A phenylalanine in a loop of the target sits near a histidine-bearing strand and helices rich in acidic residues, making a site that is part aromatic and part charged. The target is a YafQ family toxin from a Weissella type II toxin-antitoxin system, and the binder is an antibody Fv.

Target: MYEIKFSKRFLKDIDNLQFDFNLSQQEIRMAKNEIFDAVDMLAENGTLPAEYFDHELKERPWVGFNEFHVFSDLLVVYFRIDAKQRIRMVRIRNHSNLRQGEE

Starting binder: VH: EVQLVQSGAEVKKPGDSLKISCKGSGYTFIAFSIGWVRQKPGKGLEWMGIIDSRTGEIRYSPSSLGQVSISVDKSISTAYLQWSSLKASDTAMYYCARSLWFWDGGRLRLQIVYWGQGTLVTVSS VL: QSVLTQPPSVSAAPGQKVTISCSGSNSNIGSNDVSWYQQLPETAPKLLIYENSKRQSGIPDRFSGSKSGTSATLGITGLQTGDEADYYCGTVDDSIEAYVFGTGTKVTVL

Modelled complex:
């Protein structure tokens, strides 16, 4: 079982789903449920089912990070330290802004 | 328990209209797409198209475009495949499948993971 | 017509290995990840392999997948009578911007 850490930025991205993805209030609730269901599967199994398109990112600024999909354009960026069985949830982005504004 | 439950078998005549359904349960319906796959008797699998359950955006295969209609009612977690006028050549097993598709850098990404049980459509005079 | 070609059938005795090829082009297998599906008699297809070589949850490790150039391969070791099924490869084809399946391969256990 993996220990999950949530960054402050990830939690803020959760709060901003309405604006970042143009979702209704019902769709926001559904998206949050799906995101955290996926996080629970990562915690329990360290892996996700195929439909999440979970894969390692190969380009700056995310080299070495992973992402998975919830909606067609909702990307959850996370970082894994398998030796410590730890996963850090980092950002929620879309394909157009995935690499923007990162330090 | 992820389930895709399709409507029952249909026996129709050429020229009939038909709408078959695929109801998703056990997951957040709008988070994934529903694809449709046809299998004619004794033949292989043929991808027909896919619909985004949240937005209603559709992609058809070249052979299905203009031949069938794909739609969704997200309020009841149900996708549909519809013909206005069936032909005998439409006799087939029709599967819905939970999928995800999107554009990444101008390239189509698509993955099919869970399948419904199938709806047999028989069209004969 | 399908753009992904598979042998119509393969056969082997129980316990042996079979391989199933899937031949495509640069616009499909050469550029996109390949999945494999098992269709047991009178059942819906089931995902076996995705992203060329990853096994779906619950699929035993005697099923394996690989891809090289414009071809993909499914391997089944320790063949069992329960493996008698039709097997399909599938991927996106960039030239038509659609999903395509292979022609299908029937596996027979002798």

Every structure and binding outcome here is a computational prediction, and none comes from an assay. Numbering runs sequentially along each chain rather than by an antibody convention.

That phenylalanine, target F53, lies against heavy CDR-H3, while CDR-H1 and CDR-H2 gather around target F71 and the helix bearing E27, M30 and E34. Each step modifies the parent, the best design so far.

## Step 1: Heavy I30V and R54T

Heavy I30 rests on target E27, M30 and F71, and heavy R54 on L23, E27 and F71. Under I30V and R54T together, predicted affinity falls sharply, and the parent stays. The variant cannot be placed with confidence. Shortening both side chains probably uncovers F71, though their effects cannot be separated.

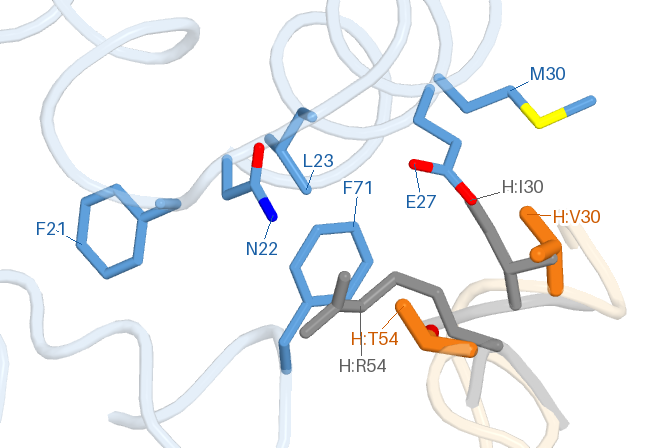
Heavy I30V and R54T laid onto the parent's pose near target L23, E27, M30 and F71, with old side chains gray, new ones orange and target residues blue. Dashes in these pictures mark polar contacts in a single prediction; the text counts only contacts that most of the models share.

## Step 2: Heavy F102Y

Heavy F102, in CDR-H3, contacts target F53, H69, S72 and H95. The F102Y form is predicted to grip about as tightly, so it is not adopted. Tyrosine keeps those contacts and hydrogen-bonds to H69, a gain perhaps offset by the cost of stripping water from its hydroxyl.

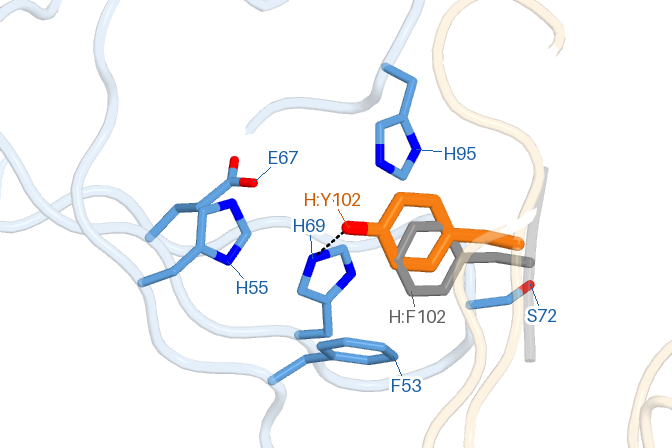
Heavy F102Y with target F53, H69, S72 and H95.

## Step 3: Heavy F32V

Heavy F32, in CDR-H1, lies against target E34, E51 and Y52. Variant F32V shows essentially no change in computed affinity, and phenylalanine stays. Valine makes no lasting contact and heavy T28 loses its hydrogen bond to E34, while heavy Y114 gains one to E51. The ring seems dispensable despite its contacts.

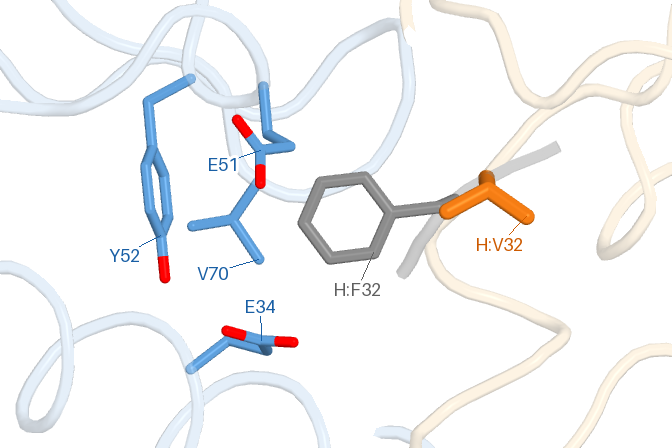
Heavy F32V with target E34, E51 and Y52.

## Step 4: Heavy L100A

Heavy L100, in CDR-H3, presses on target F53 and H69. Once L100A is made, the modelled interaction is strengthened, and this becomes the parent. Alanine touches E51 and F53, giving up H69. A smaller side chain may let the loop settle more comfortably against F53.

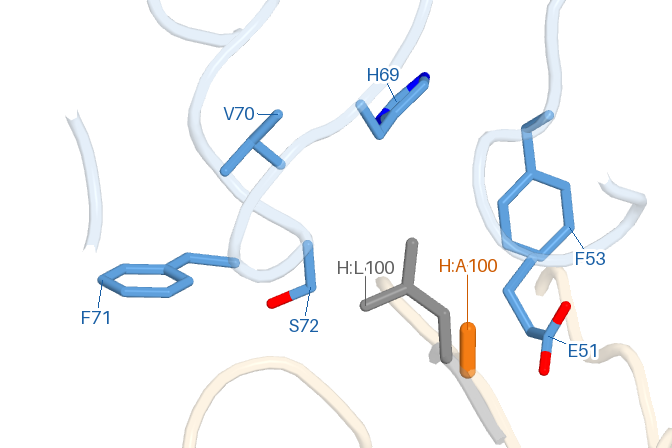
Heavy L100A with target E51, F53 and H69.

## Step 5: Heavy D104T

Heavy D104, in CDR-H3, only grazes target H95. Here D104T keeps predicted binding about steady and is set aside. Threonine is just as peripheral. Heavy W103 and light E97 pick up contacts with target R99, while heavy R54 loses a salt bridge to E27, so the changes may cancel.

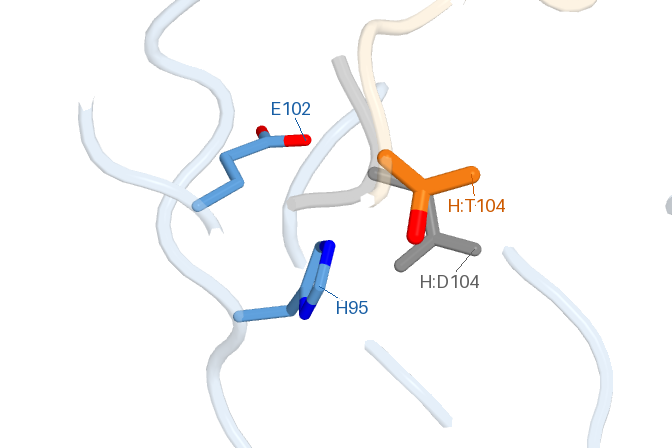
Heavy D104T with target H95 and E102.

## Step 6: Heavy R54S

In this parent, heavy R54 of CDR-H2 covers target L23, E27 and F71 and forms salt bridges with E27 and D73. Under R54S, computed affinity drops steeply, so arginine stays. Again no reliable pose emerges, now from a single substitution. Serine, like threonine earlier, presumably lacks both the reach and the charge this patch calls for.

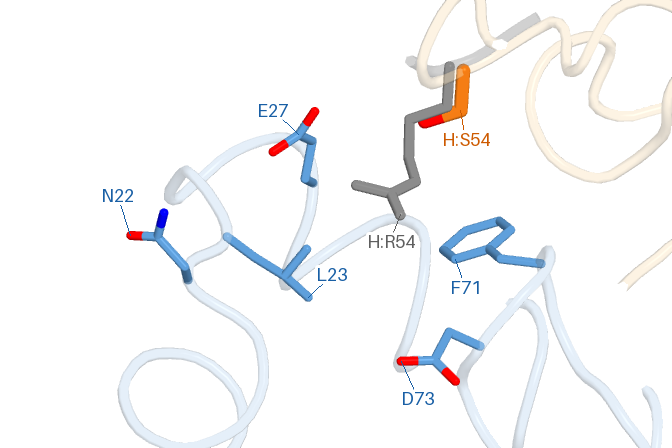
Heavy R54S with target L23, E27, F71 and D73.

## Step 7: Heavy L110I

Heavy L110, in CDR-H3, brushes target F53. The L110I form is expected to grip less tightly and is dropped. Isoleucine is equally marginal, and although heavy R54 loses its bridge to E27, that also happened in step 5 without penalty. The contacts leave this result unexplained.

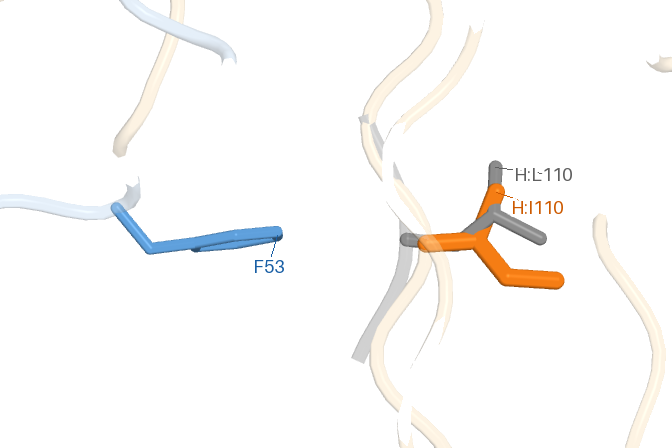
Heavy L110I with target F53.

## Step 8: Heavy T28R

Heavy T28, in CDR-H1, hydrogen-bonds to target E34. Variant T28R brings a gain in predicted affinity and becomes the parent. Arginine lies along M30 and N33 and forms salt bridges with E34 and D37. Those acids sit a helical turn apart, which likely lets one long, positive side chain serve both.

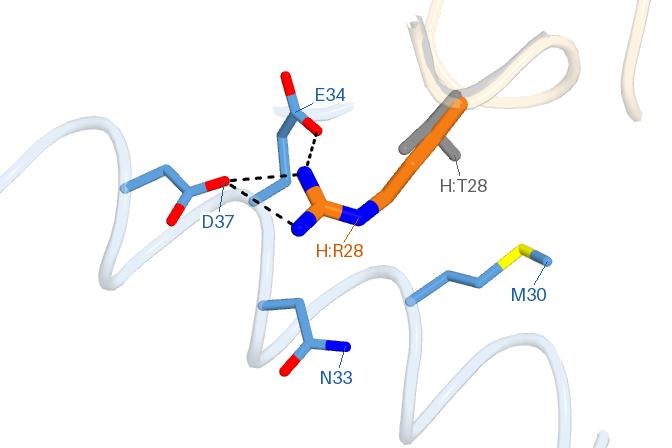
Heavy T28R with target M30, N33, E34 and D37.

## Step 9: Heavy W101V and F102L

Heavy W101 skims target F53 and S72, while heavy F102 sits among F53, H69, S72 and H95. Once W101V and F102L are made, the computed interaction is undermined, and both are discarded. Valine remains marginal and leucine loses S72. Removing two rings may loosen the fit of CDR-H3, but either substitution could be responsible.

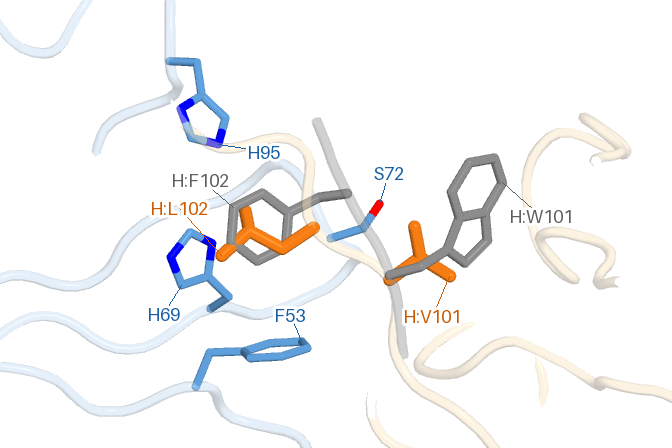
Heavy W101V and F102L with target F53, H69, S72 and H95.

## Step 10: Heavy R98H

Heavy R98, at the base of CDR-H3, forms a salt bridge with target E51. Here R98H lowers predicted binding, and the parent stands. Histidine holds no stable contact with the target, probably because it is shorter and mostly uncharged at neutral pH.

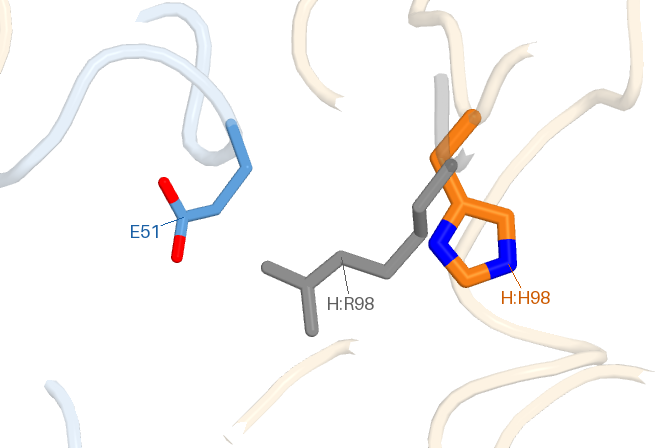
Heavy R98H with target E51.

## Step 11: Heavy F102H and light Y50F

Heavy F102 still contacts target F53, H69, S72 and H95, and light Y50, a framework residue, rests on target A50. Under F102H and Y50F, predicted affinity goes up, and both are carried forward. Histidine keeps every partner but H95, and phenylalanine stays on A50. A compact polar ring may suit H69 and S72, or losing the hydroxyl may suit nonpolar A50; neither substitution is tested alone.

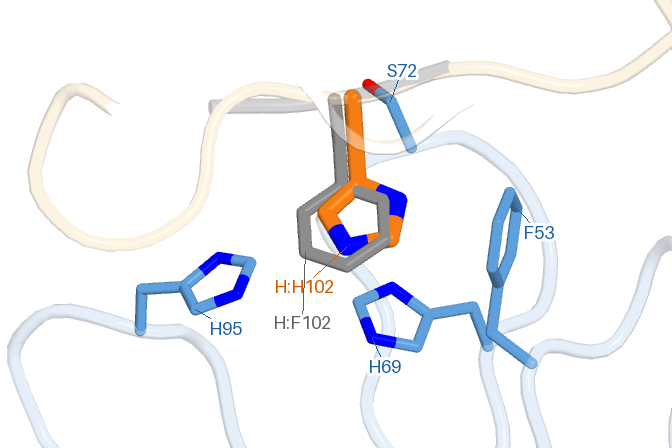
Heavy F102H with target F53, H69, S72 and H95.

## Step 12: Heavy S99N

Heavy S99, in CDR-H3, makes only glancing contact with target E51. The S99N form is predicted to grip far less tightly, so serine stays. Asparagine finds no consistent partner on the target. So small a contact change hardly explains the loss; perhaps the loop needs a small residue here to hold its shape.

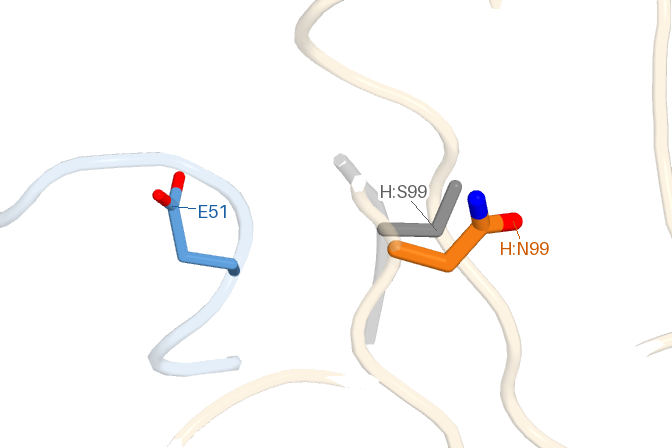
Heavy S99N with target E51.

## Step 13: Heavy R28T

Heavy R28 spans target M30, N33, E34 and D37. Variant R28T, a return to the starting residue, shows a loss in computed affinity and is not kept. Threonine touches only M30, which supports the idea that bridging the two acids earned the gain in step 8.

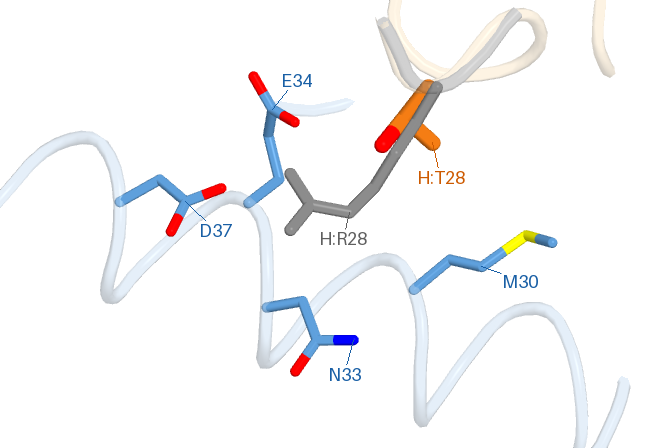
Heavy R28T with target M30, N33, E34 and D37.

## Step 14: Heavy S99H and A100M

Heavy S99 grazes target E51, and heavy A100 sits against E51 and F53. Once S99H and A100M are made, the modelled interaction is severely weakened, and the parent remains. Histidine stays marginal, methionine adds S72, and heavy F32 loses target Y52. Crowding would fit steps 4 and 12, though the blame cannot be divided.

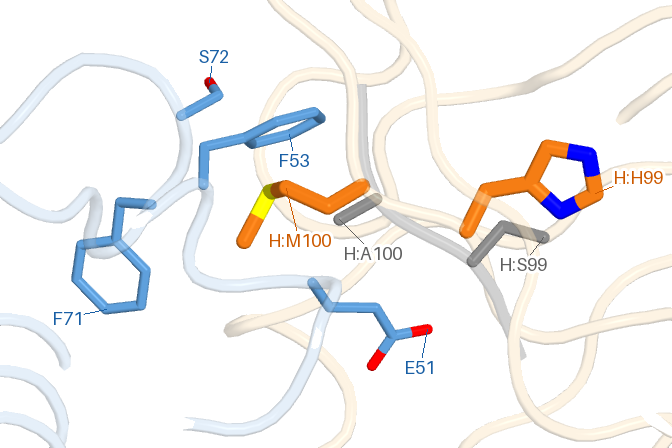
Heavy S99H and A100M with target E51, F53 and S72.

## Step 15: Heavy A31I

Heavy A31, in CDR-H1, touches target E34 and F71. Here A31I raises predicted binding, giving a new parent. Isoleucine keeps both contacts and reaches V70, apparently filling nonpolar space that alanine left open. Nearby, heavy R54 regains target L23 and heavy F32 lets go of E34.

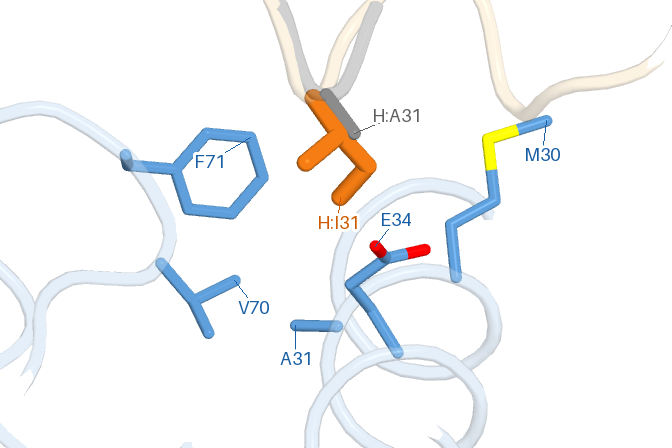
Heavy A31I with target E34, V70 and F71.

## Step 16: Heavy I31H and R109W

Heavy I31 nestles against target E34, V70 and F71, and heavy R109, in CDR-H3, against F53. Under I31H and R109W, computed affinity goes down, and neither is retained. The pose shifts: histidine trades F71 for Y52 and hydrogen-bonds to the V70 backbone, while tryptophan adds H55. Heavy R28 loses N33 and its bridge to D37, so the new contacts may cost more than they return, whichever substitution drives the shift.

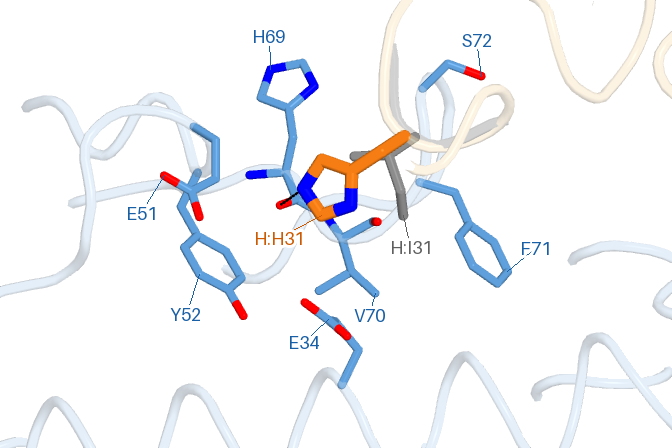
Heavy I31H with target E34, Y52, V70 and F71, the old binder laid onto the new pose.

## What the target wants

The best design is that of step 15, carrying heavy T28R, A31I, L100A and F102H with light Y50F. It is predicted to bind far better than the start, with a confidently modelled interface.

Final binder: VH: EVQLVQSGAEVKKPGDSLKISCKGSGYRFIIFSIGWVRQKPGKGLEWMGIIDSRTGEIRYSPSSLGQVSISVDKSISTAYLQWSSLKASDTAMYYCARSAWHWDGGRLRLQIVYWGQGTLVTVSS VL: QSVLTQPPSVSAAPGQKVTISCSGSNSNIGSNDVSWYQQLPETAPKLLIFENSKRQSGIPDRFSGSKSGTSATLGITGLQTGDEADYYCGTVDDSIEAYVFGTGTKVTVL

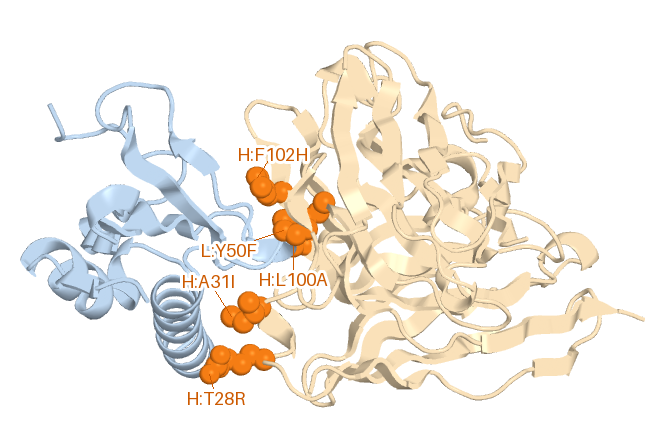
The final complex, target pale blue and binder pale orange, with side chains that differ from the start as orange spheres.

The predictions favor long, positive side chains facing the target's acids: arginine at heavy 28 for E34 and D37, at heavy 54 for E27 and the surface of F71, and at heavy 98 for E51. Beside target V70 and F71 they favor nonpolar bulk, with isoleucine at heavy 31 next to the original heavy I30.

Near target F53, they favor small residues at heavy 99 and 100 and a ring at heavy 102, where histidine is supported only together with light F50. Heavy 32 and 104 each tolerate the substitution tried. They argue against shortening the three acid-facing arginines, enlarging heavy 99 or 100, removing the rings at heavy 101 and 102 together, or assuming that a residue with little target contact is free to change.